The starting design was an antibody Fv whose heavy-chain (HC) and light-chain (LC) loops sat against a mostly helical patch of a carrier domain-containing protein from Streptomyces. All structures and binding outcomes described here were computed, and none came from an experiment.

Target sequence: MTAGPRAGELTEPYERRIAEIWTAALGVPVTTAGHDFFAGGGDSFQAALATAQVRREWGLEITVQLLIDHPVVGDFADRVAQFVEEQ

Starting design: VH: EVQLVQSGAEVKKPGSSVKVSCKASGGNFREIAISWVRQAPGQGLEWMGGIIVVVDITNYAQKFQGRVTITADESTSTAYMELSSLRSEDTAVYYCARYSAPNDPGGQGSISWGQGTLVTVSS VL: NFMLTQPHSVSESPGKTVTISCTRSSGSISGGSYYWYQQRPGSAPTTVIYRNSKRPSGVPDRFSGSIDSSSNSASLTISGLKTEDEADYYCQSLEKTSSFGVFGGGTKLTVL

Here is the predicted structure of the unmutated complex.
């Protein structure tokens, strides 16, 4: 559980890989753990693309709702890590 | 180069159905979304629904819920829109529009439009 | 559950600049990404601005897009107007929800 919006560098392996996935979906660099997917103009199609790649990357059964609920890349990465660990 | 080619014009009777195709070429078909948008004579653009191909998720405008079905066939890179229970007010030009992923060489996150398909519903 | 309002028509002389507004009726303008389409009579729409301010390849840089939170609107600005710019212009919002969003009513641009 995070204590709020993240700032700072991408330090965790999931954070770095998810930042790359989000960069591809958004077409703009995601370089900090505090990056919010929608604040810079991300939309539902881009969110679906990012979600689909995360599903493929780690074999998860998540939906776009996870990204809507956790739009900050560090927070989203923590949730993905939890799902991967529970497999 | 991205292209969207739609099926030809159709004349339909009230109560029947129409199925319009939209063949996409260029880029990666799995990483697109297709919207269907119509324009009645002298009117503006009206969103009907869309499909995000990679996740096979469809959404429909409430006005068309129950009458419209949108599908995609990856093997032919073709999206379809079927509108049932046609009425005279369904006379319009029907467009498909393609969203592409930002890293897709065919689209770069922009939207491409098909040429339009005139559907005329008359008795 | 919102509308996008555009002026019904605008006109301006060749060489001048015009701005077409697209005002969101409820919720913040930042709730969506804004797209602008040009449609000449008898033709399919073409995209002139995507994701608020980006131009597709082939669209001249005299077309620009912006959003403004204080007026809760998106805008299309066309400088150096040419007679070929005479067309209908539509804005669209793509929302962070799963729906593909709302179209504005369209604006007829006349270049006199």
């Amino acid at each position: 559980m995070t204590a709020g919006p993240r700032a700072g560098e991408l330090t965790e392996p999931y954070e770095r890989r998810i930042a790359e996935i989000w960069t591809a979906a958004l077409g703009v660099p995601v370089t900090t753990a505090g990056h919010d997917f929608f604040a810079g103009g991300g939309d539902s199609f881009q969110a679906a693309l990012a979600t689909a790649q995360v599903r493929r990357e780690w074999g998860l059964e998540i939906t776009v709702q996870l990204l809507i609920d956790h739009p900050v890349v560090g927070d989203f990465a923590d949730r993905v890590a939890q799902f991967v660990e529970e497999q | 180069e991205v292209q969207l080619v739609q099926s030809g014009a159709e004349v339909k009777k009230p109560g029947s159905s129409v199925k319009v195709s939209c063949k996409a070429s260029g880029g990666n078909f799995r990483e697109i979304a297709i919207s269907w948008v119509r324009q009645a004579p002298g009117q503006g653009l009206e969103w009907m629904g869309g499909i995000i191909v990679v996740v096979d998720i469809t959404n429909y405008a409430q006005k068309f819920q129950g009458r419209v079905t949108i599908t995609a066939d990856e093997s032919t890179s073709t999206a379809y829109m079927e509108l049932s229970s046609l009425r005279s007010e369904d006379t319009a030009v029907y467009y498909c529009a393609r969203y592409s992923a930002p890293n897709d060489p065919g689209g770069q996150g922009s939207i491409s439009w098909g040429q339009g398909t005139l559907v005329t519903v008359s008795s | 559950n919102f509308m996008l309002t555009q002026p019904h028509s605008v006109s301006e002389s060749p060489g001048k600049t015009v701005t077409i507004s697209c005002t969101r009726s409820s919720g913040s303008i930042s709730g969506g990404s804004y797209y602008w389409y040009q449609q000449r009579p008898g033709s399919a729409p073409t995209t002139v601005i995507y994701r608020n301010s980006k131009r597709p390849s082939g669209v001249p840089d005299r077309f620009s897009g912006s959003i403004d939170s204080s007026s809760n609107s998106a805008s299309l600005t066309i400088s150096g107007l040419k007679t070929e710019d005479e067309a209908d212009y539509y804005c669209q919002s793509l929302e962070k929800t799963s729906s593909f969003g709302v179209f504005g009513g369209g604006t007829k641009l006349t270049v006199l």

Numbering is sequential along each chain, and residues without an HC or LC label belong to the target. HC Ala33, HC Ile52 and HC Tyr99 gathered around target Phe45, with HC Ile52 also reaching Ala48. HC Val54 and HC Val55 rested against Ala52, and HC Pro102 covered Ala25 to Gly27. LC Tyr35 hydrogen-bonded to Asp43, LC Arg51 to the Leu26 backbone, and CDR-L3 to Ser44. HC Arg30 lay near the likewise positive Arg56. Each step was compared with the parent, the best design up to that point.

The first step, LC Arg51Ser in CDR-L2, scored below the parent. Serine is probably too short to replace the arginine's hydrogen bond to the Leu26 backbone, although the variant could not be placed reliably on the target.

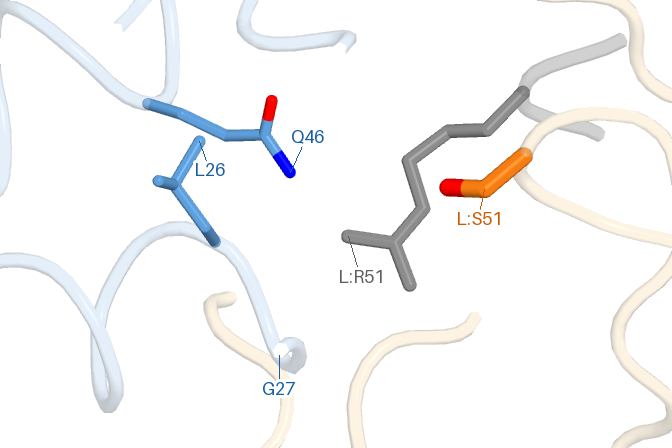
LC Arg51Ser near target Leu26, Gly27 and Gln46, with the old side chain in gray, the new one in orange and target residues in blue. Each close-up shows one of several predicted models, with close polar atoms joined by dashes; a bond that most other predictions lack is treated as absent in the text.

HC Ile32Ser, in CDR-H1, scored far above the parent and was carried forward. Both residues only grazed Phe45, so direct contact did not explain the gain. Elsewhere, HC Glu31 came to rest against Leu49 while HC Val55 lost touch with Ala52, suggesting that the loops had settled differently.

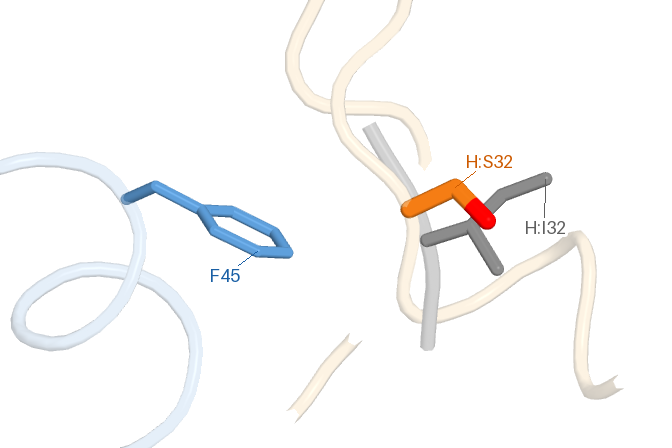
HC Ile32Ser beside target Phe45.

With HC Glu31Val, next door in CDR-H1, computed binding went down sharply. The glutamate had lain against Leu49 and formed a salt bridge with Arg56. A short, branched, uncharged valine would be unlikely to fill both roles, but its model was too uncertain to show what had been lost.

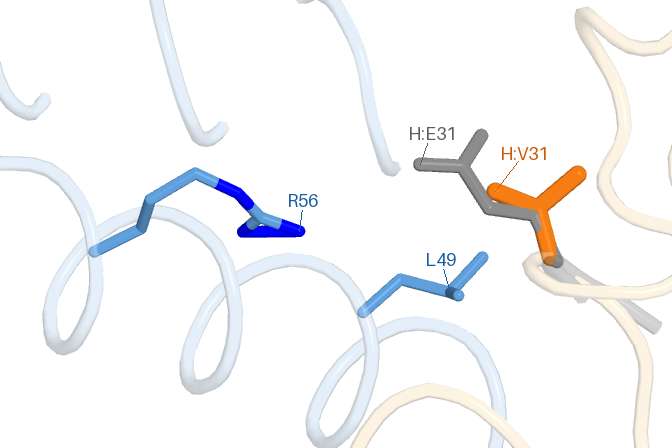
HC Glu31Val with target Leu49 and Arg56.

LC Arg51Gln was inferior by the score. In this parent the arginine made only marginal contact with Leu26 and Gln46, and glutamine merely brushed Gln46. These faint contacts explained little, though the losses with both serine and glutamine suggested that arginine's length or charge mattered.

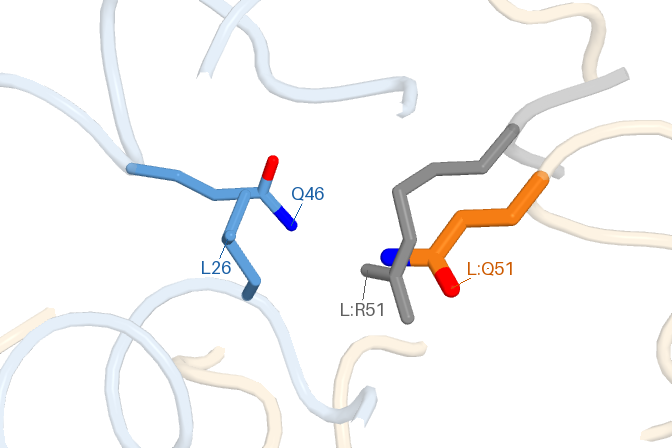
LC Arg51Gln near target Leu26 and Gln46.

Predicted affinity was much lower for HC Ile52Arg in CDR-H2. Isoleucine had fitted against Phe45 and Ala48, whereas the arginine variant gave no dependable model of the complex. A long, charged side chain was probably hard to accommodate on this nonpolar surface.

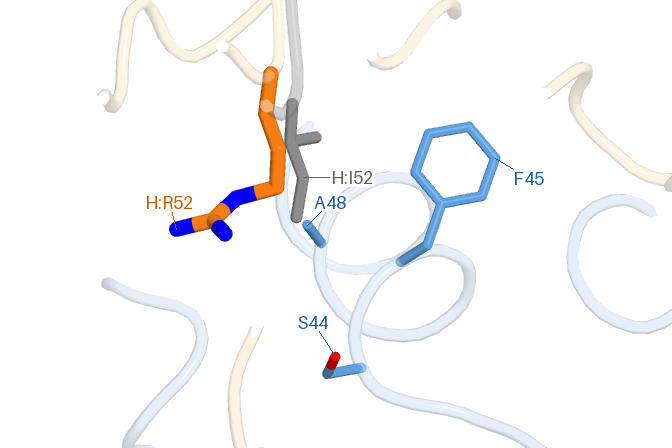
HC Ile52Arg with target Ser44, Phe45 and Ala48.

HC Ser32Ala was predicted to be harmful. Alanine skimmed Phe45 just as serine had. Since serine outscored both isoleucine and alanine, small size alone seemed insufficient, and its hydroxyl may have supported the shape or hydration of CDR-H1.

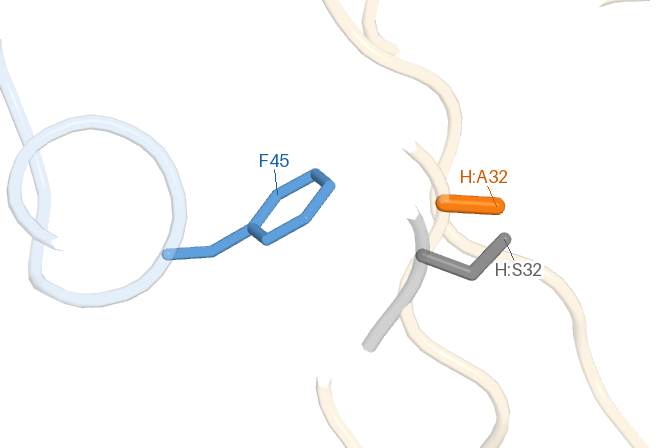
HC Ser32Ala beside target Phe45.

Computed binding went up with HC Tyr99Arg in CDR-H3, and this variant became the parent. Arginine kept the tyrosine's contact with Phe45 and added a salt bridge to Asp43, plausibly suiting a spot where an aromatic ring adjoins an acid. Target Ser44 also gained a hydrogen bond from LC Ser99 and lost one from the LC Glu95 backbone.

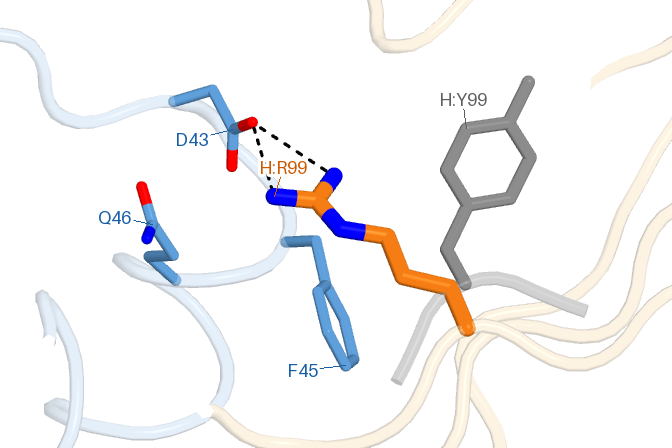
HC Tyr99Arg with target Asp43, Phe45 and Gln46.

HC Ser100Gly, at the adjacent CDR-H3 position, scored level with the parent and was not kept. Neither residue did more than graze Phe45. The salt bridge between HC Glu31 and Arg56 disappeared without evident cost, so its loss alone probably did not account for the earlier HC Glu31Val result.

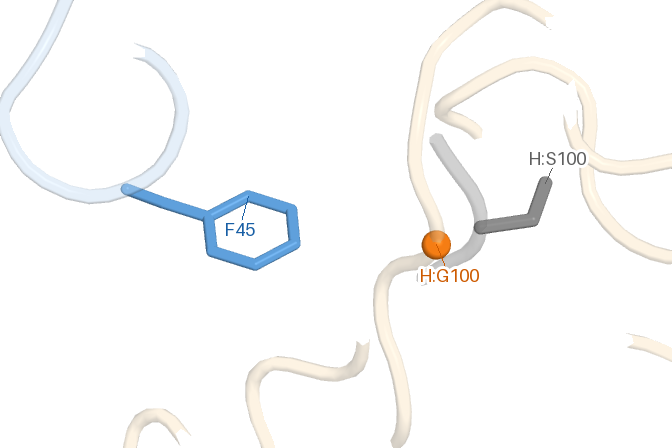
HC Ser100Gly beside target Phe45.

The CDR-H2 edit HC Val55Leu was superior by the score and joined the parent. Valine had by then been touching Ala48, while leucine spanned Ala48, Thr51 and Ala52. Its extra carbon presumably let it cover more of a helix face lined with small side chains.

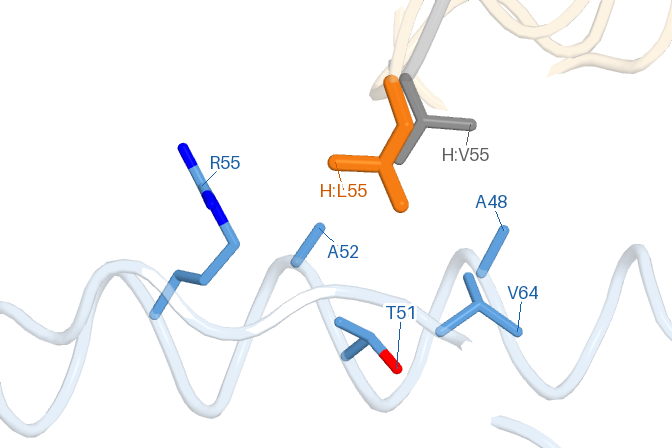
HC Val55Leu among target Ala48, Thr51, Ala52, Arg55 and Val64.

LC Ser98Gly, in CDR-L3, left predicted affinity about the same, and the parent stood. Serine and glycine each lay at the fringe of Ser44. The neighboring LC Ser99 lost its hydrogen bonds to Ser44, which hinted that they contributed little net binding in the model.

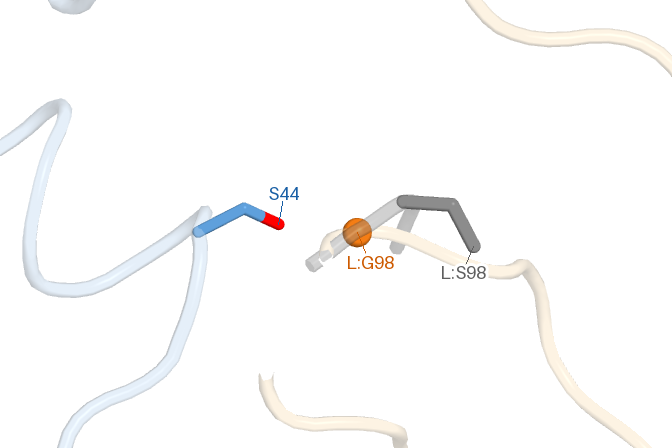
LC Ser98Gly near target Ser44.

LC Ser99Asp was predicted to be harmless but brought no gain, and it was set aside. Serine had hydrogen-bonded to Ser44 through both backbone and side chain, whereas aspartate held no stable contact with the target. Such bonds can be worth little when water can replace them.

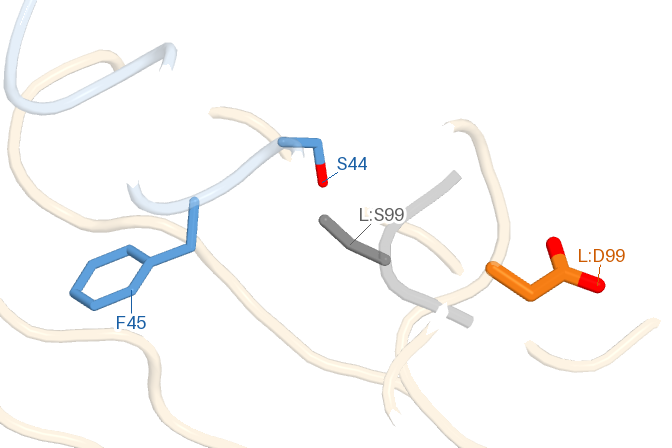
LC Ser99Asp with target Ser44 and Phe45.

Computed binding held steady with HC Ser100Pro, leaving the parent in place. Proline stayed as peripheral to Phe45 as serine had been, and the LC Ser98 backbone picked up a hydrogen bond to Ser44. CDR-H3 thus appeared to accept a rigid residue here as readily as a flexible one.

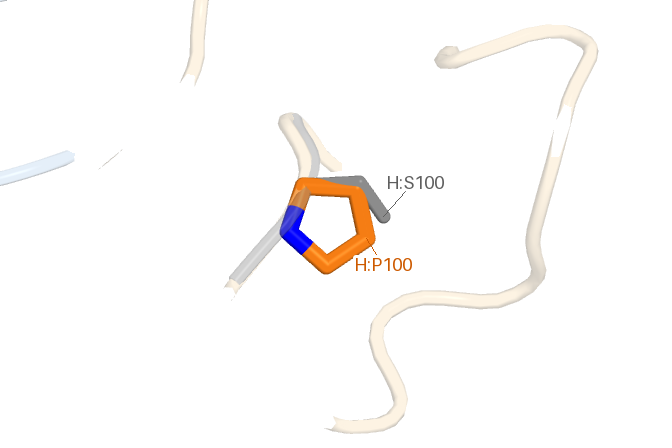
HC Ser100Pro, with no target residue near enough to be drawn.

HC Pro102Leu, further along CDR-H3, scored on a par with the parent and was not adopted. Proline had lain across Ala25, Leu26 and Gly27, while leucine engaged only Leu26. Nonpolar contact between the leucines may have made up for the narrower footprint.

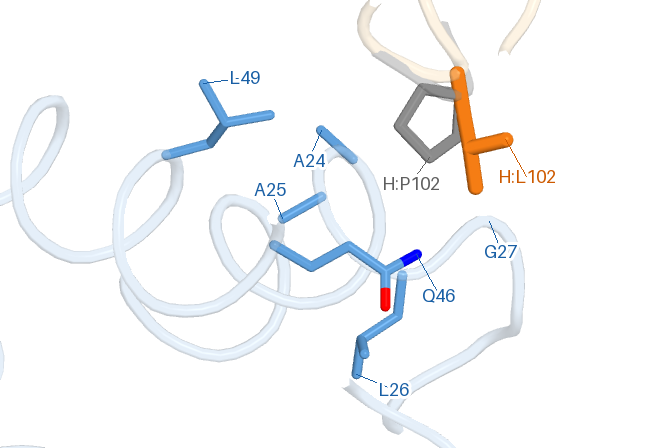
HC Pro102Leu near target Ala24 to Gly27, Gln46 and Leu49.

Predicted affinity was essentially unchanged by HC Asn103Leu, also in CDR-H3, so asparagine stayed. Leucine turned a glancing approach to Ala24 into close contact, but an alanine probably offered too little surface for this to matter.

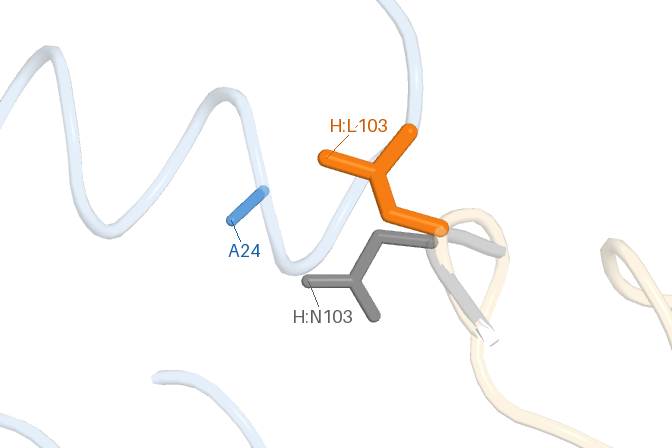
HC Asn103Leu beside target Ala24.

HC Ile52Phe was about equal by the score and did not displace the parent. The ring kept the contacts with Phe45 and Ala48 and extended to Ser44. HC Val54 now met Ala48, and the LC Ser98 backbone bonded to Ser44 as LC Ser99 let go of it. Set beside the arginine result, this suggested that the position tolerated bulk if it was nonpolar.

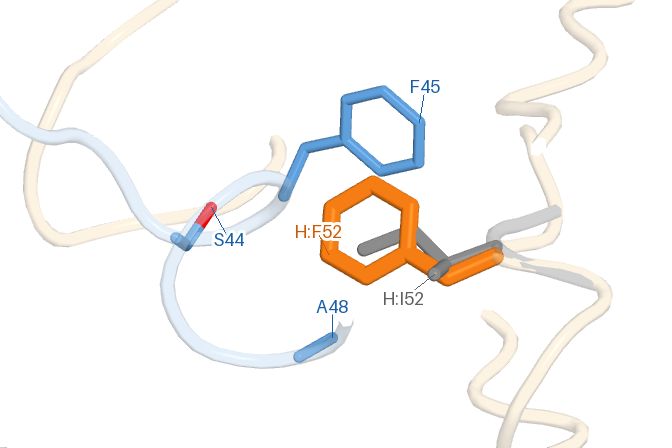
HC Ile52Phe with target Ser44, Phe45 and Ala48.

HC Asn103Val was predicted to be neutral and was not carried forward. Like leucine, valine settled against Ala24, which asparagine had only brushed. Added hydrophobic contact at this spot again appeared to count for little.

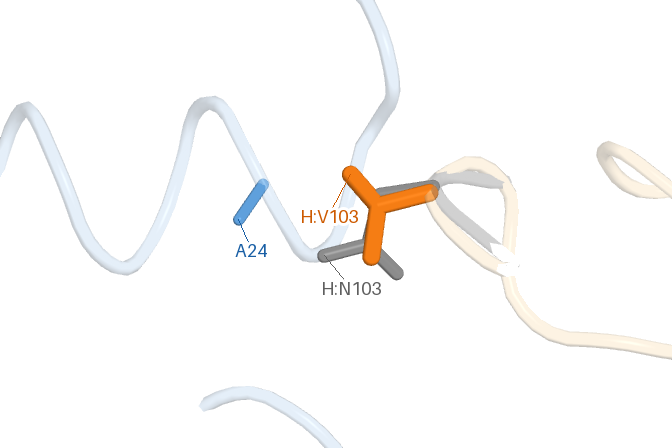
HC Asn103Val beside target Ala24.

With HC Ser100Tyr, computed binding stayed about where it was, and the parent was retained. Despite its size, tyrosine made no more than serine's slight contact with Phe45, consistent with a side chain directed away from the target.

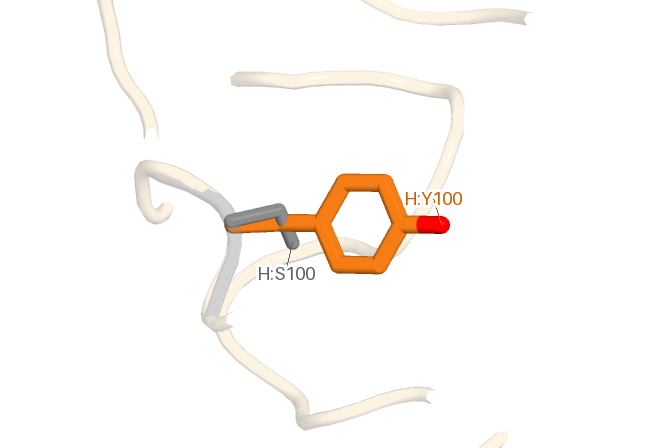
HC Ser100Tyr, shown without target residues because none lay close enough.

HC Arg99Lys scored below the parent, so arginine remained. Lysine preserved both the Asp43 salt bridge and the Phe45 contact, and HC Val54 gained contact with Ala48, so the contacts did not account for the drop. Arginine's flat guanidinium group may pair with a carboxylate and lie against a ring better than lysine's amine can.

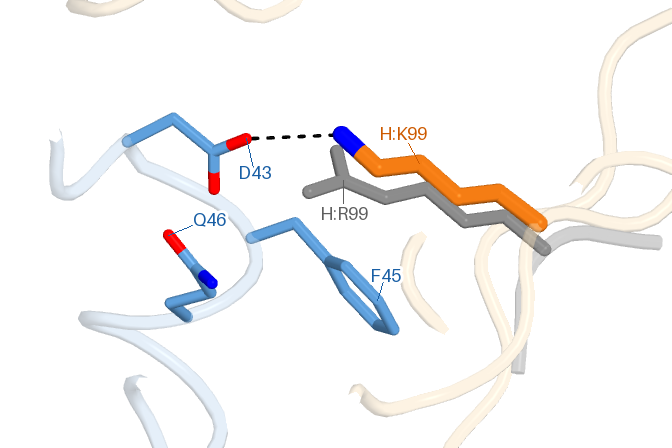
HC Arg99Lys with target Asp43, Phe45 and Gln46.

The best design of the series was HC Ile32Ser/Val55Leu/Tyr99Arg, with the LC unchanged. It scored far above the starting design, and its interface was modelled with confidence.

Final design: VH: EVQLVQSGAEVKKPGSSVKVSCKASGGNFRESAISWVRQAPGQGLEWMGGIIVVLDITNYAQKFQGRVTITADESTSTAYMELSSLRSEDTAVYYCARRSAPNDPGGQGSISWGQGTLVTVSS VL: NFMLTQPHSVSESPGKTVTISCTRSSGSISGGSYYWYQQRPGSAPTTVIYRNSKRPSGVPDRFSGSIDSSSNSASLTISGLKTEDEADYYCQSLEKTSSFGVFGGGTKLTVL

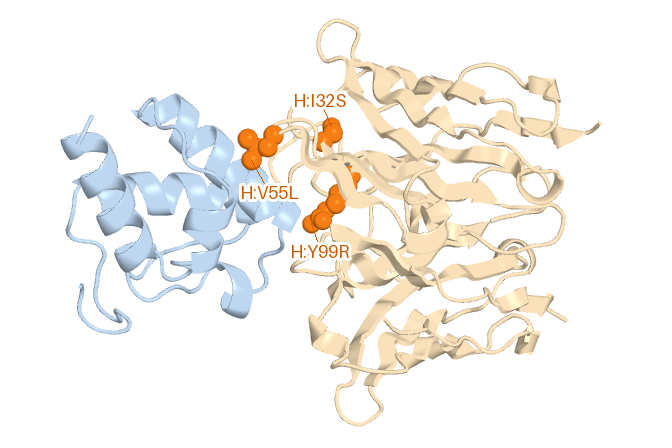
The whole final complex, with the target in pale blue, the binder in pale orange and the side chains that differ from the start as orange spheres.

Overall, the predictions favored a binder that covered the target helix from Phe45 to Ala52 with nonpolar side chains and paired a positive charge with Asp43. At HC 99, arginine was preferred to both tyrosine and lysine. HC 52 called for a hydrophobic residue, either isoleucine or phenylalanine, and HC 55 for the longer reach of leucine. In CDR-H1 the models favored glutamate at HC 31, against Leu49, and serine at HC 32, whose effect seemed indirect. They also favored arginine at LC 51, which in the final model hydrogen-bonded to the Gly41 backbone. The edits tried at HC 100, 102 and 103 and at LC 98 and 99 made little difference. By these predictions, the choices most worth avoiding were arginine at HC 52, valine at HC 31 and isoleucine at HC 32, followed by alanine at HC 32 and the tested replacements for arginine at HC 99 and LC 51.